Researcher: This site on the L-amino acid N-acyltransferase YncA from Bacillaceae sets basic helices beside largely acidic strands, with aromatic rings among the charges. How does an antibody Fv satisfy both?

The target is MYCRRAVKEDIEEIQDIAIQSWHDTYEGLIPRDVQDAFLNKAYSKERLEQRINKANMFVCEKAGHMIGFAGFFYETPTHAEVSAIYVLPGAQREGVGSALMRHLWAHMQNVENLYVDIESGNEKAENFYQSLGFKQEQEFEEVFEGFTLQTKRFRLQAK

The starting Fv is VH: DVKLVESGGGLVKLGGSLKLSCAASGFTFYILYESWVRQTPEKRLELVAVINDDGSEIYYPDTVKGRFTISRDNAQNTLYLQMSSLKSEDTALYYCARYNKLRFGYKSYWGQGTTLTVSS VL: DVVMTQTPLSLPVSLGDQASISCRSSQSLLDEYGWVSLHWYLQKPGQSPKLLIYKVSNRASGVPDRFSGSGSGTDFTLKISRVEAEDLGVYFCSQTYAQPITFGGGTKLEIK

Predicted complex (target, then binder):
């Protein structure tokens, strides 16, 4: 298993992973048309090119095949956010997410607090981040495409 | 109903000091940023200070850095702006504003403002 | 700092006209979630600014559908399909992508 910086040639595989992961994860939590509206907007070729150019997006490969991707950004010099960790539904789930998270963490500097936002009801994601030491900080509503999401914000405090 | 109420404005001489307060009520939901935004006599809006939810991160633009201090009292739900070494260009209507930079959404809330006039 | 440039500075209209206001940013406002952090405010006389449109094209709660926002790259537009008396005031664009948050210079929508 090998993690590396994303490049623009990865875009179609990243799109495919995002689509499969969203459809698998959010069925029953977010209407399919809302999911597809998000994916079409945020994971378009043009937007992914711009996000990859910022150099905070990473992919994970196994046996020459991409099985996951992740990204982060700084909100302030000492606060970072995980923008995405997505793994193919059929991949080794116990190892890939953790490898991506370790890779993101290794590329962060001076981070005192790391945050991630998770839709309420996504128990697999909640359990994953809690196992890494994240604790729920807040719960709030967000509106997207007329659909109200219940969002939990989790925080990992650096030692 | 959410409310932000600024107070403490007034007339101050060049080089003087003044402290503004902003009392918040009705916020039962998460707010990441609390800020002071001023509107000049020419109607331009500019951020003068921002502080995050636990007070660990603060930002000042260069125009006020070293002269203004933002602080918060979470127990009283009050935001402050301590201003010193006041200049004529600090004359403005000062708004307290709260905003969230959410993944999918954005919300902002503004008070009515309190006026600072710096006289020569 | 991200510079926000609005045009026109003054926009005289007759009631019922279509109005269009432009905003240009000095850099991309695309965030890492894939959204563009460009917002529009309306400040009516004697009032504080109120959020009108967020993230380019999303109307804030209670905003009528005659208001629409669009844009790509660094160029953004607010349109009012049929101006009503309550729409008069000063419009500001704002970016929240980078600190400090910055505002356009304003566009005064007023009666001819």
């Amino acid at each position: 298993m090998y993690c590396r910086r994303a490049v623009k040639e990865d875009i179609e595989e990243i799109q495919d992973i995002a689509i499969q992961s969203w459809h698998d994860t959010y069925e029953g939590l977010i209407p399919r048309d809302v999911q597809d509206a998000f994916l079409n907007k945020a994971y378009s070729k043009e937007r992914l090119e711009q996000r990859i150019n910022k150099a905070n997006m990473f992919v994970c490969e196994k046996a020459g095949h991409m099985i996951g991707f992740a990204g982060f950004f700084y909100e302030t010099p000492t606060h970072a956010e995980v923008s995405a960790i997505y793994v193919l539904p059929g991949a080794q789930r116990e190892g890939v997410g953790s490898a991506l998270m370790r890779h993101l963490w290794a590329h962060m500097q001076n981070v005192e607090n790391l945050y991630v936002d998770i839709e309420s009801g996504n128990e697999k994601a909640e359990n994953f981040y809690q196992s890494l030491g994240f604790k729920q900080e807040q719960e709030f509503e967000e509106v997207f495409e007329g659909f109200t999401l219940q969002t939990k914000r989790f925080r990992l405090q650096a030692k | 109903d959410v409310k932000l109420v600024e107070s403490g404005g007034g007339l101050v001489k060049l080089g003087g000091s003044l402290k503004l307060s902003c009392a918040a009520s009705g916020f039962t939901f998460y707010i990441l940023y609390e800020s002071w935004v001023r509107q000049t006599p020419e109607k331009r809006l500019e951020l003068v200070a921002v502080i995050n939810d636990d007070g660990s991160e603060i930002y000042y633009p260069d125009t006020v850095k070293g002269r203004f201090t933002i602080s918060r009292d979470n127990a009283q739900n009050t935001l402050y702006l301590q201003m010193s070494s006041l200049k004529s260009e600090d004359t403005a209507l000062y708004y307290c504003a709260r905003y969230n930079k959410l993944r999918f959404g954005y919300k902002s809330y503004w008070g009515q403002g309190t006026t600072l006039t710096v006289s020569s | 700092d991200v510079v926000m440039t609005q045009t026109p500075l003054s926009l005289p209209v007759s009631l019922g006209d279509q109005a269009s206001i432009s905003c240009r940013s000095s850099q991309s406002l695309l965030d890492e979630y894939g959204w563009v952090s460009l917002h529009w405010y309306l400040q009516k006389p004697g009032q504080s600014p109120k959020l009108l449109i967020y993230k380019v094209s999303n109307r804030a709660s209670g905003v009528p559908d005659r208001f629409s926002g669009s844009g790509s790259g660094t160029d953004f537009t607010l349109k009012i399909s049929r101006v009503e008396a309550e729409d008069l005031g000063v419009y500001f664009c704002s970016q929240t992508y980078a600190q400090p948050i910055t505002f356009g210079g304003g566009t005064k929508l007023e009666i001819k």

Modeller: Every structure and binding effect here is computed, and none is measured. Numbering runs sequentially along each chain. Binder residues carry HC or LC, for heavy or light chain, and all others are the target's.

Researcher: What does HC F104W with LC Y33I do? HC F104, in CDR-H3, nestles against F38, E142, F144 and L149. LC Y33, in CDR-L1, contacts F73 and S83 and hydrogen-bonds to E81.

Modeller: Predicted binding is far weaker, and no reliable pose emerges. Tryptophan may be too bulky, and isoleucine lacks tyrosine's ring and hydroxyl, but their effects cannot be separated.

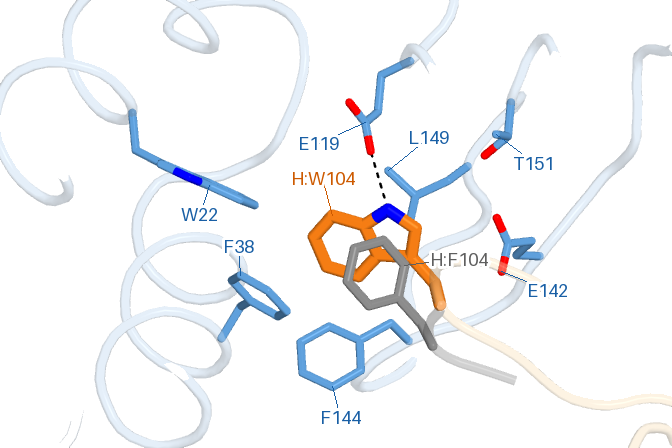
HC F104W near target F38, E142, F144 and L149, with the old side chain gray, the new one orange and target residues blue. Dashes in these pictures mark polar contacts in a single prediction; a bond that most other predictions lack is treated as absent in the text.

Researcher: And HC S56E, in CDR-H2? The serine only grazes H79.

Modeller: The score is about level, so the starting design stays. The glutamate merely brushes N113, R155 and Q157, probably too lightly to matter.

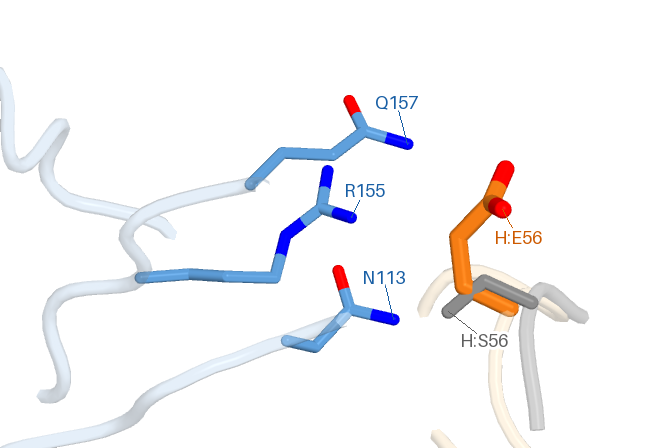
HC S56E near target N113, R155 and Q157, with the old binder overlaid on the new pose.

Researcher: Nearby, HC D54 forms a salt bridge with R155. What about HC D54E?

Modeller: Predicted binding is essentially unchanged, and the mutation is set aside. The longer acid loses that bridge and approaches E137, a like charge, at no evident cost.

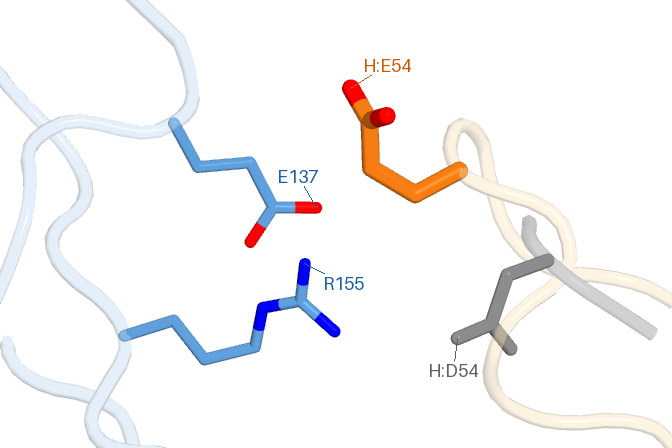
HC D54E with target E137 and R155.

Researcher: What about HC S56E/E57V? HC S56 skims H79, while HC E57 rests on T76 and H79 and hydrogen-bonds to T78.

Modeller: The modelled interaction gets stronger, making this mutant the current lead. HC E56 lightly touches T78, and HC V57 has no lasting contact, so the contacts don't explain the gain. Since HC S56E alone was neutral, the valine presumably contributes.

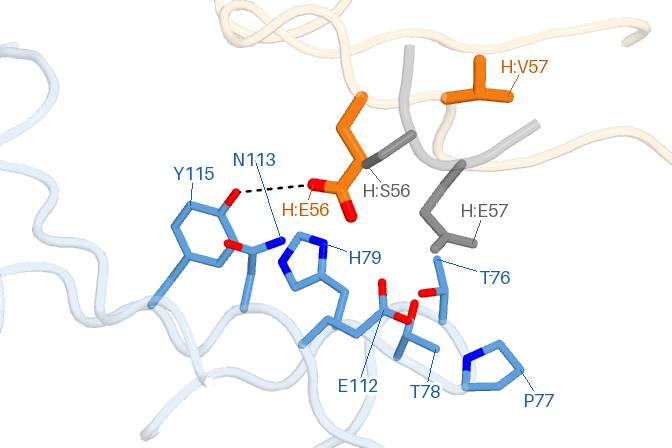
HC S56E/E57V near target T76, P77, T78 and H79.

Researcher: In CDR-L1, LC L30 leans on the helix residues R47 and Q50. How does LC L30G fare?

Modeller: It is far inferior by the score. Glycine loses those contacts and the pose moves. The backbone bonds from LC E32 to R51 and LC G34 to R47 disappear, although others form. Leucine probably braces the loop against the helix.

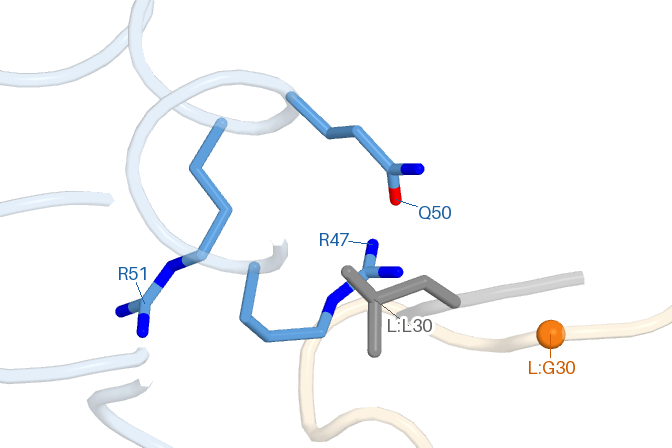
LC L30G with target R47, Q50 and R51.

Researcher: LC G34 hydrogen-bonds to R47 through its backbone. What happens with LC G34E?

Modeller: Predicted binding is much weaker. Yet the glutamate keeps that bond, adds a salt bridge to R47 and presses against K41 and A42. The loop may need glycine's small size or backbone freedom more than a charge pair.

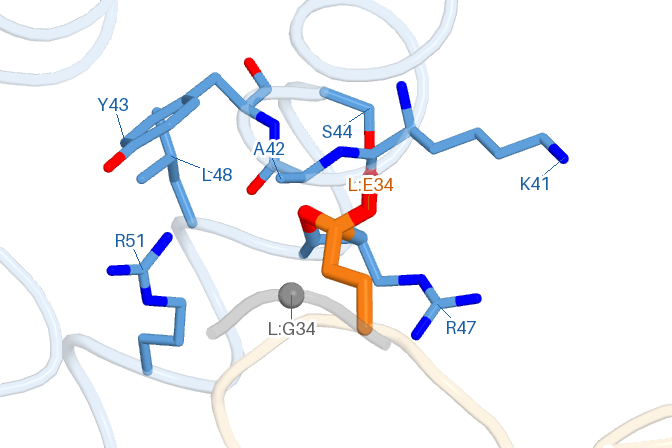
LC G34E near target K41, A42, R47 and R51.

Researcher: What does HC E56S do to the current lead, where the glutamate just reaches T78?

Modeller: The modelled interaction gets weaker, even though serine hydrogen-bonds to N113 and Y115 and contacts R155, while HC V57 meets H79. The contacts offer no explanation, but neither mutation helps alone, suggesting HC E56 and HC V57 work as a pair.

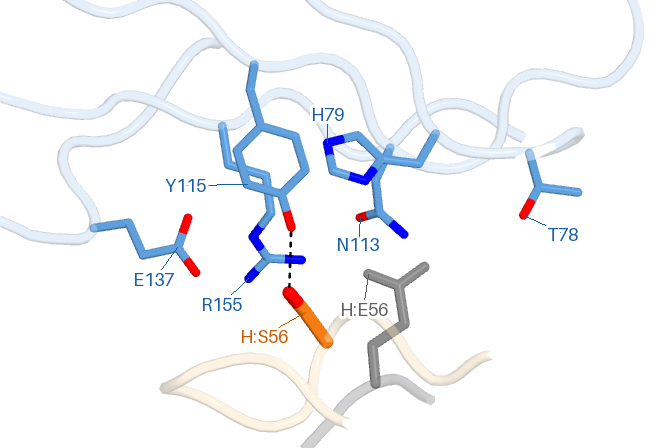
HC E56S near target T78, N113, Y115 and R155.

Researcher: Consider HC D54E with LC G34V. HC D54 bridges to R155 with E137 close by, and LC G34 has its backbone bond to R47.

Modeller: This mutant is inferior by the score. HC E54 keeps the bridge and gains N113 and Y115. The valine meets K41, A42 and R47 but loses the backbone bond, while LC L30 leaves Q50 and LC W35 leaves F38 and K41. It may be displacing its neighbours.

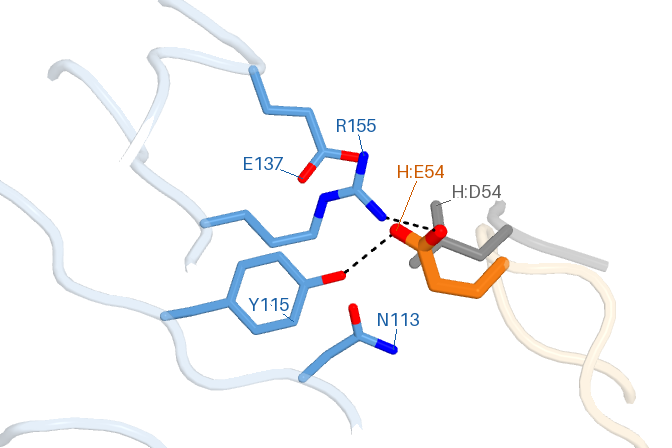
HC D54E near target N113, Y115, E137 and R155, with the old binder superimposed on the new pose.

Researcher: And HC D54E alone on the current lead, where the aspartate pairs with R155 beside E137?

Modeller: Predicted binding is stronger, and this becomes the current lead. The contacts are unchanged, so the cause is unclear. The same mutation was neutral at the start, suggesting it depends on HC E56 and HC V57. It also points to LC G34V as the liability in the previous mutant.

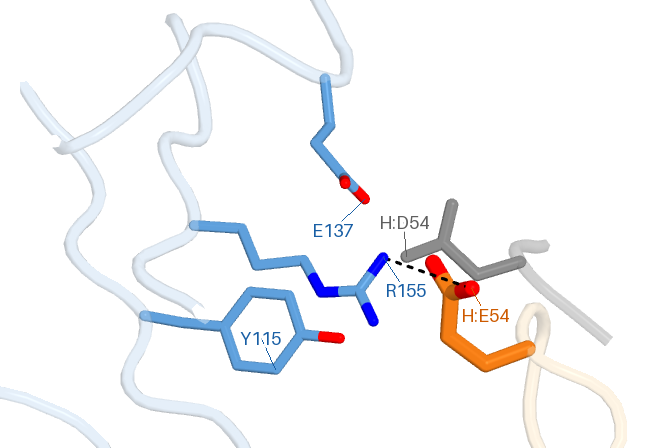
HC D54E with target Y115, E137 and R155.

Researcher: How about LC G34E/Y54D? The glycine backbone bonds to R47, and the framework tyrosine brushes V143.

Modeller: The modelled interaction gets far weaker, with no dependable pose. LC G34E was already costly alone, so the aspartate's share is unknown.

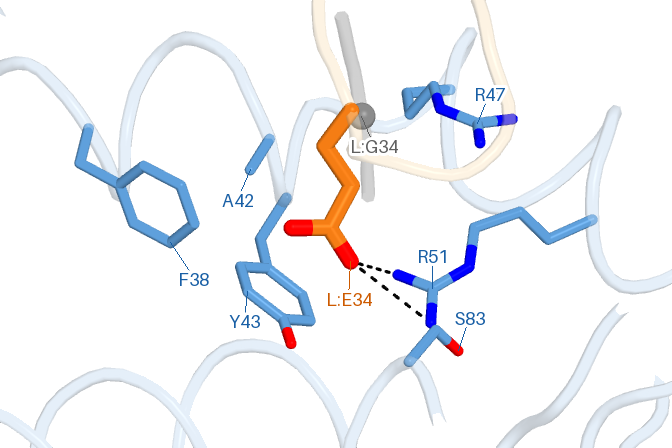
LC G34E near target F38, A42, R47 and R51.

Researcher: HC N100, in CDR-H3, has no persistent target contact. What does HC N100R bring?

Modeller: The score hardly moves, and the current lead stands. Arginine only skims Q138 and F140, apparently finding no acidic partner.

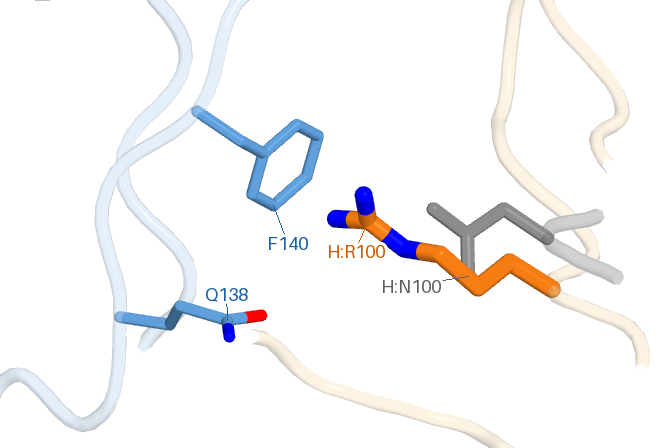
HC N100R with target Q138 and F140.

Researcher: What of HC R103K? This CDR-H3 arginine lies on D117, bonds to its backbone, forms salt bridges with E119 and E142, and bonds to E142 through its own backbone.

Modeller: It is superior by the score and becomes the current lead. Lysine keeps only the D117 packing and the E119 bridge. Elsewhere, HC L32 trades R153 for H79, HC Y33 meets T76, and LC K55 meets F144. The slimmer cation may let the surrounding loops settle better.

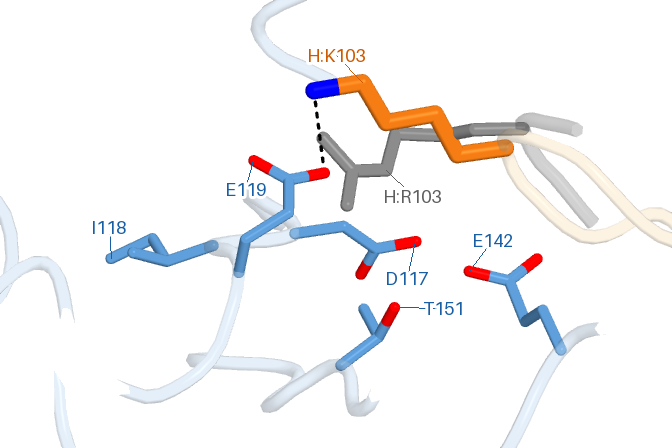
HC R103K near target D117, E119 and E142.

Researcher: What about HC G105T with LC L30V? The glycine backbone bonds to E142, and the leucine rests on R47 and Q50.

Modeller: Predicted binding is far weaker. Neither new residue holds a contact, the binder moves, and HC K103 comes off D117. Valine may be too short to brace the helix, echoing LC L30G, though threonine could also be responsible.

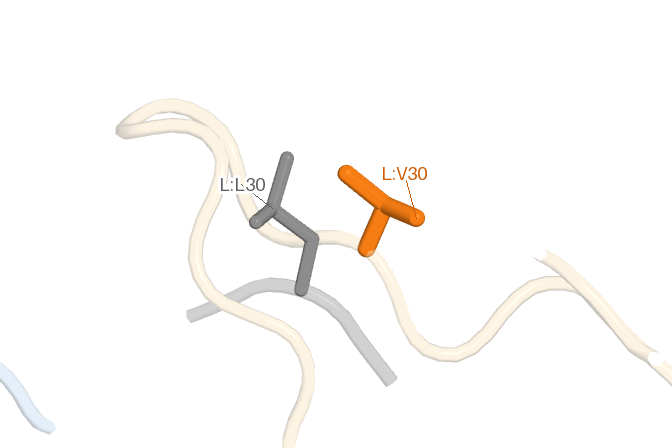
LC L30V with the old binder overlaid on the new pose and no target residue near enough to show.

Researcher: And HC K103R with LC W35F? The lysine engages D117 and E119, while the CDR-L1 tryptophan covers F38, K41, A42 and F144.

Modeller: The modelled interaction gets weaker. Phenylalanine keeps the same partners and arginine regains its hydrogen bonds, but the H79, T76 and F144 contacts that came with lysine vanish. Restoring arginine could explain the loss, leaving the smaller ring's effect uncertain.

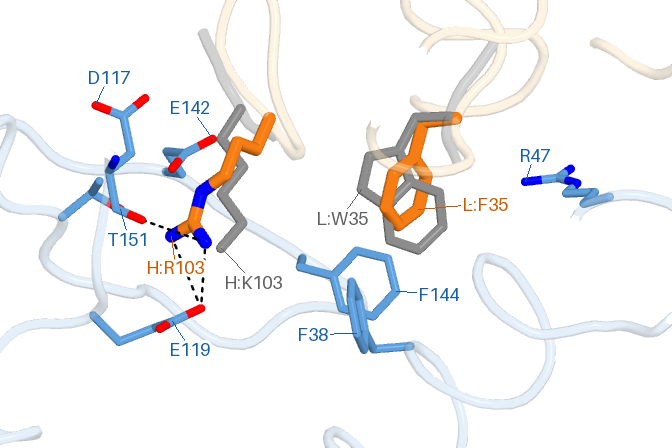
HC K103R and LC W35F near target F38, D117, E119, E142 and F144.

Researcher: How does HC N100R/G105T fare? The asparagine has no stable partner, and the glycine has its backbone bond to E142.

Modeller: The mutant is inferior by the score. Arginine grazes F140, and threonine keeps the bond and packs against E142. However, HC K103 loses D117, LC Y54 loses V143, and LC K55 loses F144. HC N100R was neutral earlier, so crowding by threonine is plausible, though never isolated.

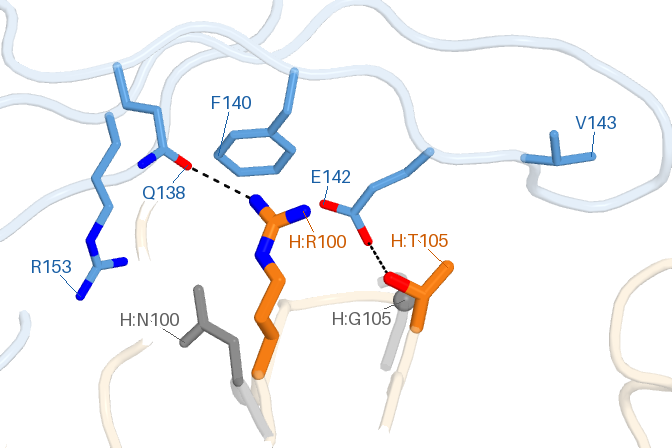
HC N100R/G105T near target Q138, F140, E142 and V143.

Researcher: Which design is best overall?

Modeller: The one carrying HC D54E/S56E/E57V/R103K. Its predicted binding is far stronger than the starting design's, and its interface is modelled with confidence.

Its sequence is VH: DVKLVESGGGLVKLGGSLKLSCAASGFTFYILYESWVRQTPEKRLELVAVINDEGEVIYYPDTVKGRFTISRDNAQNTLYLQMSSLKSEDTALYYCARYNKLKFGYKSYWGQGTTLTVSS VL: DVVMTQTPLSLPVSLGDQASISCRSSQSLLDEYGWVSLHWYLQKPGQSPKLLIYKVSNRASGVPDRFSGSGSGTDFTLKISRVEAEDLGVYFCSQTYAQPITFGGGTKLEIK

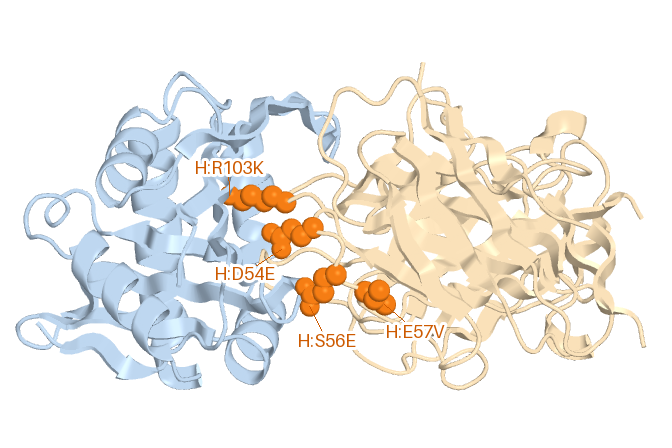
The whole final complex, with the target pale blue, the binder pale orange and side chains that differ from the start as orange spheres.

Researcher: So what does this target want from a binder?

Modeller: The predictions favor aromatics at HC F104 and LC W35 against F38 and F144, and at LC Y33 against F73, though none was varied alone. They favor lysine over arginine at HC 103, facing D117 and E119, and the best design also keeps HC K101 paired with E75. Against the basic helix, they favor leucine at LC 30 and glycine at LC 34. In CDR-H2, they favor HC E54, HC E56 and HC V57 together.

They argue against shortening LC L30, adding a side chain at LC G34 or, less certainly, at HC G105, and assuming that an extra salt bridge or hydrogen bond improves a design.